Scientist: How does a binder grip a surface where hydrophobic side chains lie among acidic and basic ones? That is the problem at this site on S100-A9, a calcium-binding protein involved in inflammation.

The target is: MTCKMSQLERNIETIINTFHQYSVKLGHPDTLNQGEFKELVRKDLQNFLKKENKNEKVIEHIMEDLDTNADKQLSFEEFIMLMARLTWASHEKMHEGDEGPGHHHKPGLGEGTP

The starting minibinder, 81 residues long, is: SLEDLVRERIRLIEDFIDEVERDPDGDELDIMQLKGVRLLHQHALRRGVSEYALRFMIAMGNMGITFVRVRRARKRAKKAQ

Computed backbone of the complex, before any changes:
């Protein structure tokens, strides 16, 4: 059986690869320290977290909240929970002010122009 | 089936959302978290995705429920101190 990846599957692997791009720089390859997390957010989530990126203390608090075992590292699982939060927030923006069985989407958090 | 396991996660997540919404000490961030995980599961079912994507959703659902449980427990422990 030939295994072809859908666009959704490619997106899942991109999320995984993005996490590992930053986690391999120092320490354990499957966790992010605070510096690595800040760099990931600044470079790869600049549109989704635009307001938050103006203040590093906000980014620090986001990481602290995601870090459930309080070891000052983000596991991949904790990073995925951030992805879920951002997905919901972007979805809410896409459907802002217009509720119904949705067929079309307004711009989300990642788009600068309609 | 794997789709049934994904639907089961959706039901569990919906029950958990209701639980947090009824809790006077409930945290809206936990609700946002659960709604995000639910949305991703619903999207995967609508698309008719592969076994790989369904397995990823099942793992994410398990992690999402556990994450929120742990987060709520930690907050309760801090308030009790």
């Amino acid at each position: 059986m030939t295994c072809k990846m859908s666009q959704l599957e490619r997106n899942i692997e991109t999320i995984i690869n993005t996490f590992h791009q930053y986690s391999v720089k120092l320490g354990h390859p499957d966790t992010l320290n605070q510096g690595e997390f800040k760099e990931l957010v600044r470079k790869d989530l600049q549109n989704f977290l635009k307001k938050e990126n103006k203040n590093e203390k906000v980014i620090e608090h986001i990481m602290e909240d995601l870090d459930t075992n309080a070891d000052k590292q983000l596991s991949f699982e904790e990073f995925i929970m951030l992805m879920a939060r951002l997905t919901w927030a972007s979805h809410e923006k896409m459907h802002e002010g217009d509720e119904g069985p949705g067929h079309h989407h307004k711009p989300g958090l990642g788009e600068g122009t309609p | 089936s794997l789709e049934d396991l994904v639907r089961e996660r959706i039901r569990l997540i919906e029950d958990f959302i209701d639980e947090v919404e009824r809790d006077p000490d409930g945290d809206e961030l936990d609700i946002m978290q659960l709604k995000g995980v639910r949305l991703l599961h619903q999207h995967a079912l609508r698309r008719g995705v592969s076994e790989y994507a369904l397995r990823f959703m099942i793992a994410m659902g398990n992690m999402g429920i556990t994450f929120v449980r742990v987060r709520r427990a930690r907050k309760r422990a801090k308030k009790a101190q």

Colleague: It has to fit both shape and charge, here mainly with its second and third helices. Every structure and effect I describe is a computed prediction, not a measurement. Each step modifies the parent sequence, meaning the best design so far.

Scientist: Which direction does the affinity move with L29K?

Colleague: Sharply downward, in the prediction. L29, in binder helix 2, rests against the target's R85, and with lysine there is no reliable binding arrangement. Placing a positive charge beside that arginine probably causes repulsion. Leucine stays.

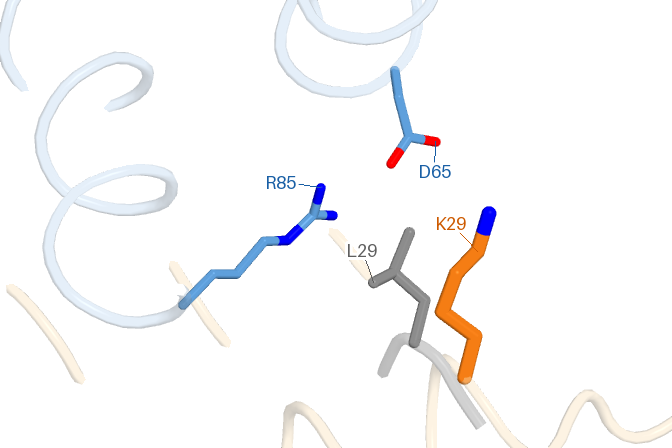
L29K is shown near target D65 and R85, with the old side chain gray, the new one orange and target residues blue. The close-ups each come from a single predicted structure, whose polar contacts are dashed; the discussion ignores those that don't recur across predictions.

Scientist: With S50R, would the binder hold the target more firmly?

Colleague: No, less firmly, as modelled, so serine remains. From a binder loop, S50 hydrogen bonds to the target's E9. Arginine might seem a natural partner for glutamate, but the variant cannot be placed with confidence. Its bulk or charge may suit this corner poorly.

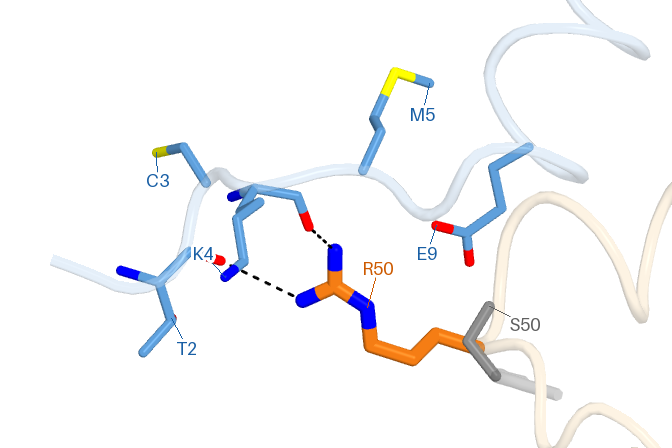
S50R is shown with target K4, M5 and E9.

Scientist: Suppose I introduce M63A. What happens to binding?

Colleague: Predicted binding increases, and M63A enters the parent sequence. In helix 3, alanine touches the target's E77 just as methionine does, while the binder's Q33 loses its hydrogen bond to the backbone of target M81. Those contacts don't explain the gain, though a smaller side chain may let the helix settle more comfortably.

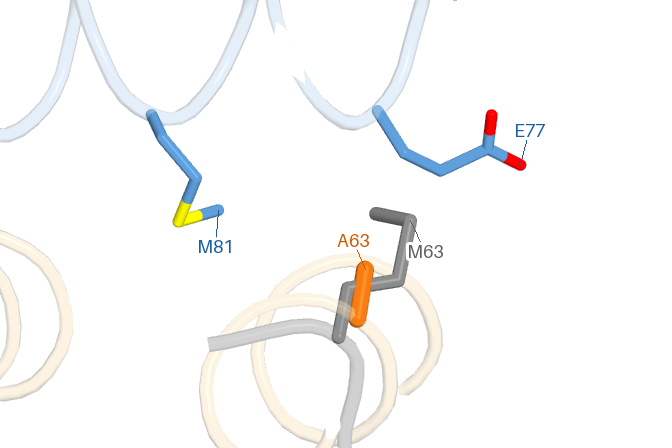
M63A is shown beside target E77 and M81.

Scientist: Which way does the affinity go with K35Y/M60W?

Colleague: Far downward, by prediction, and neither is kept. In the parent sequence, K35 lies against target W88 and M60 against target I80. With both aromatic replacements, no convincing complex emerges. Crowding is plausible, but I can't assign it to either substitution alone.

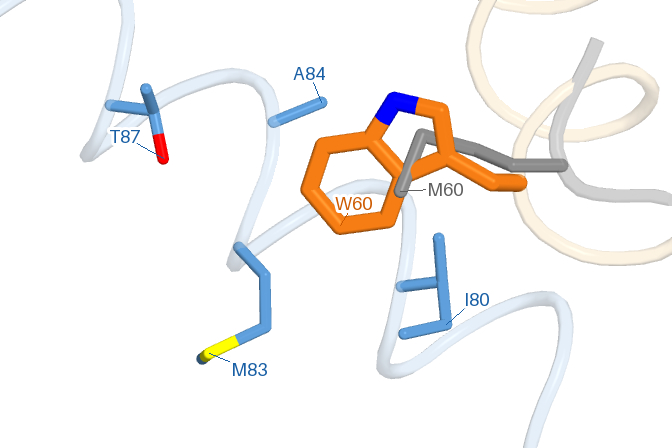
M60W is shown with target I80, M83, A84 and T87.

Scientist: Would R71N give a firmer hold?

Colleague: No, a weaker one is expected, so arginine stays. R71, in binder helix 3, forms a salt bridge with target D65, although it also sits near the positive target R85. Asparagine only grazes target T68. The salt bridge seems worth more than relief from that repulsion.

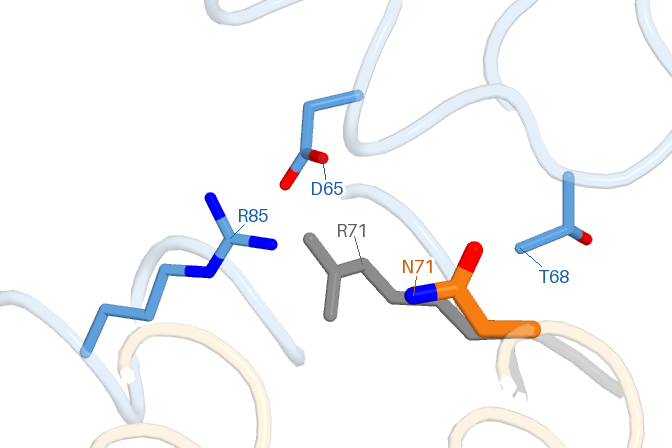
R71N is shown among target D65, T68 and R85.

Scientist: What happens to binding if I introduce L40I/V49A?

Colleague: Computed binding increases greatly, and both carry forward. In helix 2, L40 contacts target T87, whereas isoleucine reaches A84 too. In the loop, alanine largely gives up valine's contact with target L8, which the binder's A53 now meets. The binder's F56 also gains target I80 and Q33 regains its backbone hydrogen bond, while F67 loses target E78. This suggests a small reseating of the binder, with neither substitution separately creditable.

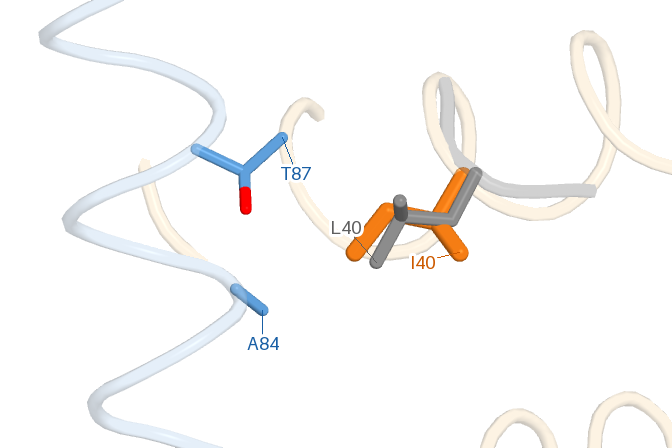
L40I is shown next to target A84 and T87.

Scientist: Where does the affinity move with L39T?

Colleague: Steeply downward, as predicted for this variant, so leucine is retained. L39, in binder helix 2, leans on the rings of target W88 and H91. Threonine leaves the binder without a dependable placement, probably because it is too short and polar to cover them.

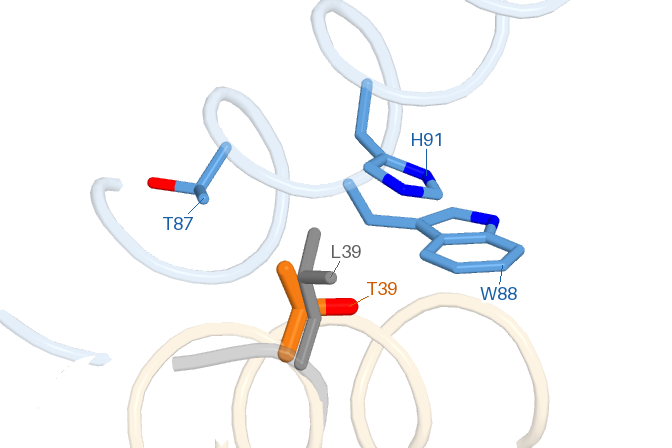
L39T is shown with target T87, W88 and H91.

Scientist: Would the binder hold on more tightly with L29E?

Colleague: No, less tightly, according to the prediction, and it is dropped. Glutamate could in principle pair with target R85, which leucine rests on, but it ends up near the target's negative D65. With opposite charges flanking this position, either sign apparently meets an unfriendly neighbour.

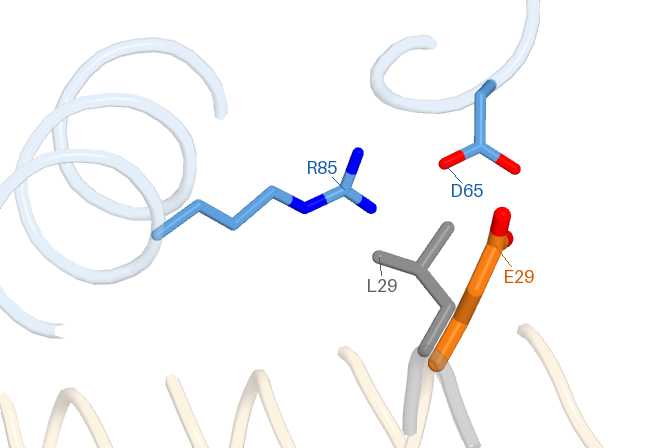
L29E is shown near target D65 and R85.

Scientist: Say I make F56N. How does binding respond?

Colleague: Modelled binding decreases greatly, so phenylalanine stays. From helix 3, F56 sits against the target's I12, F76 and I80, and with asparagine the complex becomes uncertain. A small amide is presumably a poor replacement for a ring in such a hydrophobic patch.

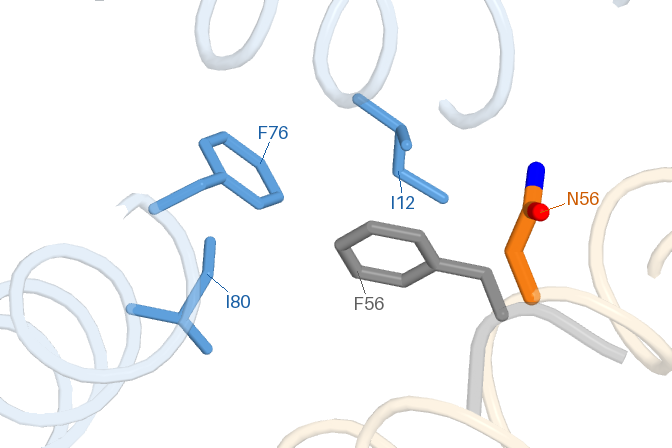
F56N is shown among target I12, F76 and I80.

Scientist: In which direction does V37L shift the affinity?

Colleague: Downward, in the model, and valine remains. V37, in binder helix 2, only brushes target M81 and A84. Leucine presses on both, but the binder's F56 loses target I80. Extra bulk here may disturb the fit elsewhere, so more local contact need not help.

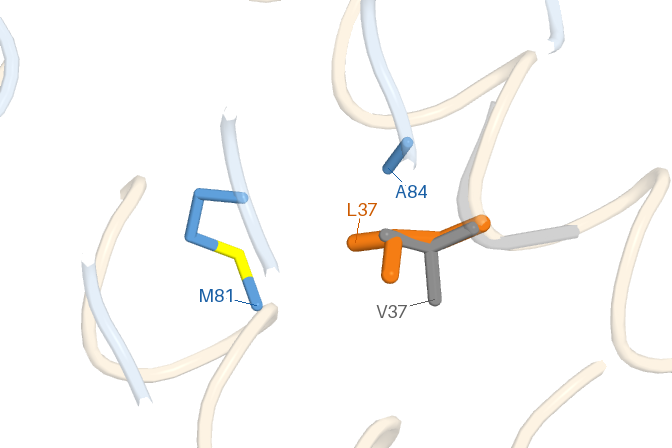
V37L is shown beside target M81 and A84.

Scientist: Would F67W make the grip firmer?

Colleague: No, the predicted grip is much weaker, and phenylalanine is kept. F67, in binder helix 3, nestles against target L66, T68 and M81. Tryptophan yields no trustworthy arrangement, which suggests that the space cannot take the larger ring system.

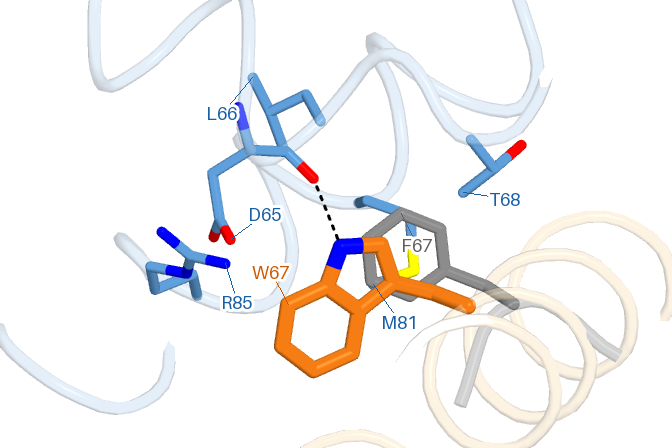
F67W is shown with target L66, T68 and M81.

Scientist: If I introduce I40Q, what happens to binding?

Colleague: It is predicted to decrease sharply, so isoleucine stays. The binder's I40 covers target A84 and T87, and the glutamine variant has no well-defined position on the target. Burying an amide against those methyl groups probably costs hydration with little in return.

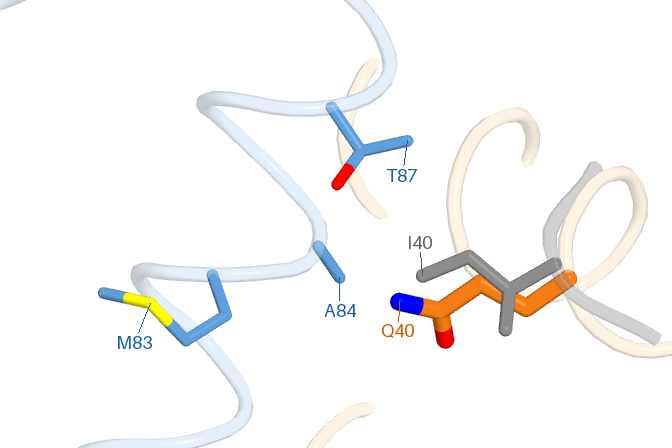
I40Q is overlaid on the earlier design's pose, with target M83, A84 and T87.

Scientist: Which way does Q33T move the affinity?

Colleague: Upward, as computed, and it joins the parent sequence. In helix 2, threonine keeps glutamine's contact with target M81 and its hydrogen bond to R85, but gives up the M81 backbone bond and the packing against R85. Elsewhere, binder R71 gains a hydrogen bond to the backbone of target D65, and F67 recovers target E78. The shorter side chain may allow a better seating, even though binder F56 loses target I80 and binder D27 approaches the like-charged D65.

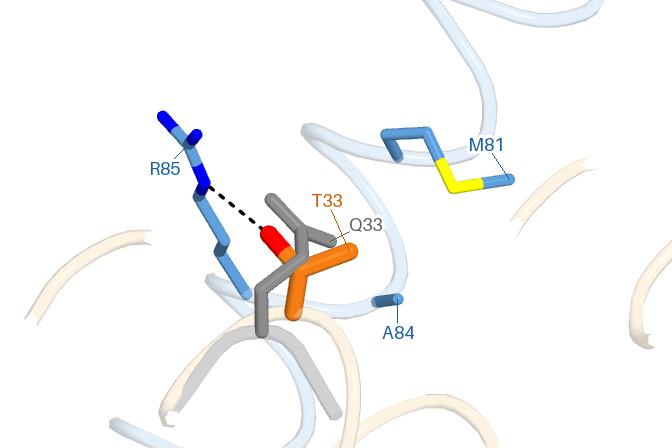
Q33T is shown near target M81, A84 and R85.

Scientist: With L29Q, would the binder hold more firmly?

Colleague: No, about as firmly as before, by prediction, so the parent sequence is unchanged. Glutamine lies along target R85 as leucine does and adds a hydrogen bond to it, while binder Y52 loses target E13. Alongside lysine and glutamate, this suggests that neutrality matters more here than hydrophobicity.

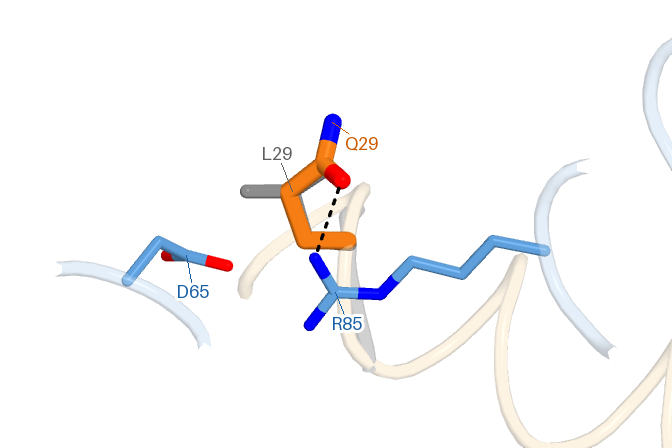
L29Q is shown with target D65 and R85.

Scientist: Suppose I put in M32K. What does binding do?

Colleague: Predicted binding stays about level, and methionine is retained. M32, in binder helix 2, touches target R85 and W88, while lysine keeps only W88. Its long hydrocarbon stem can probably stand in for methionine against the ring.

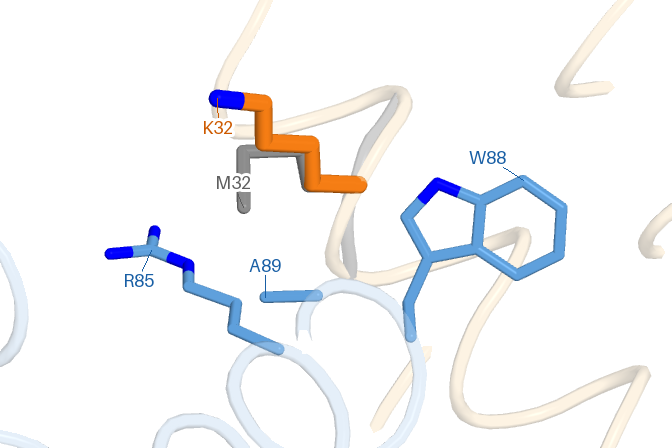
M32K is shown beside target R85, W88 and A89.

Scientist: Where does the affinity go with S50Q?

Colleague: Essentially nowhere, in the prediction, so serine stays. Glutamine loses the hydrogen bond to target E9 and finds no lasting contact in its place. That bond therefore looks dispensable, and arginine's penalty more likely comes from arginine itself.

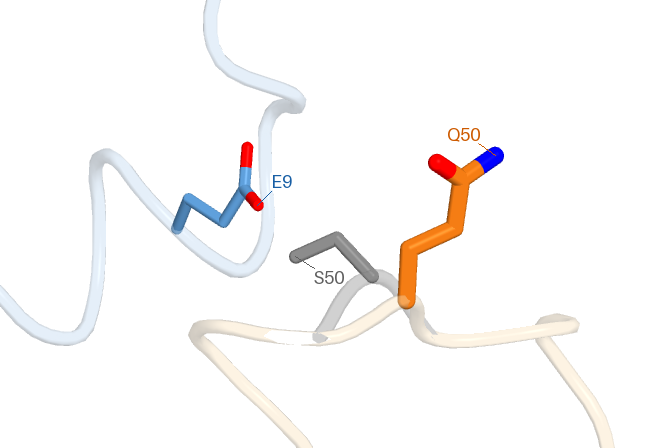
S50Q is shown with target E9.

Scientist: Which design comes out best overall?

Colleague: The one carrying Q33T/L40I/V49A/M63A, which has a confidently modelled interface and is predicted to bind far better than the start.

Its sequence is: SLEDLVRERIRLIEDFIDEVERDPDGDELDIMTLKGVRLIHQHALRRGASEYALRFMIAMGNAGITFVRVRRARKRAKKAQ

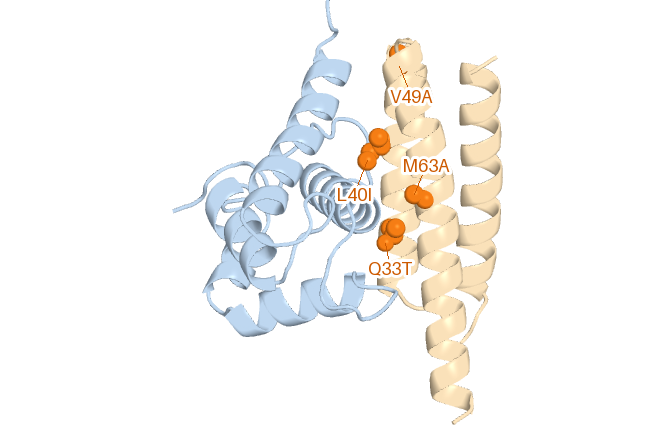
The final complex is shown with the target pale blue, the binder pale orange and side chains that differ from the start as orange spheres.

Scientist: So what does this target want from a binder?

Colleague: The predictions favor well-fitted hydrophobic side chains: binder L39 against target W88 and H91, I40 against T87, F56 against I12 and F76, and F67 among L66, T68 and M81. Around them, they favor binder R71 paired with target D65, a compact threonine at binder position 33 bonding to target R85, and an uncharged residue at position 29. Smaller side chains suit binder positions 37 and 63, and alanine at 49 does well in company with I40. Position 32 tolerates lysine, and 50 tolerates glutamine.

They argue against polar replacements at binder positions 39, 40 and 56, either charge at 29, arginine at 50, extra bulk at 37 or 67, and the K35Y/M60W pair.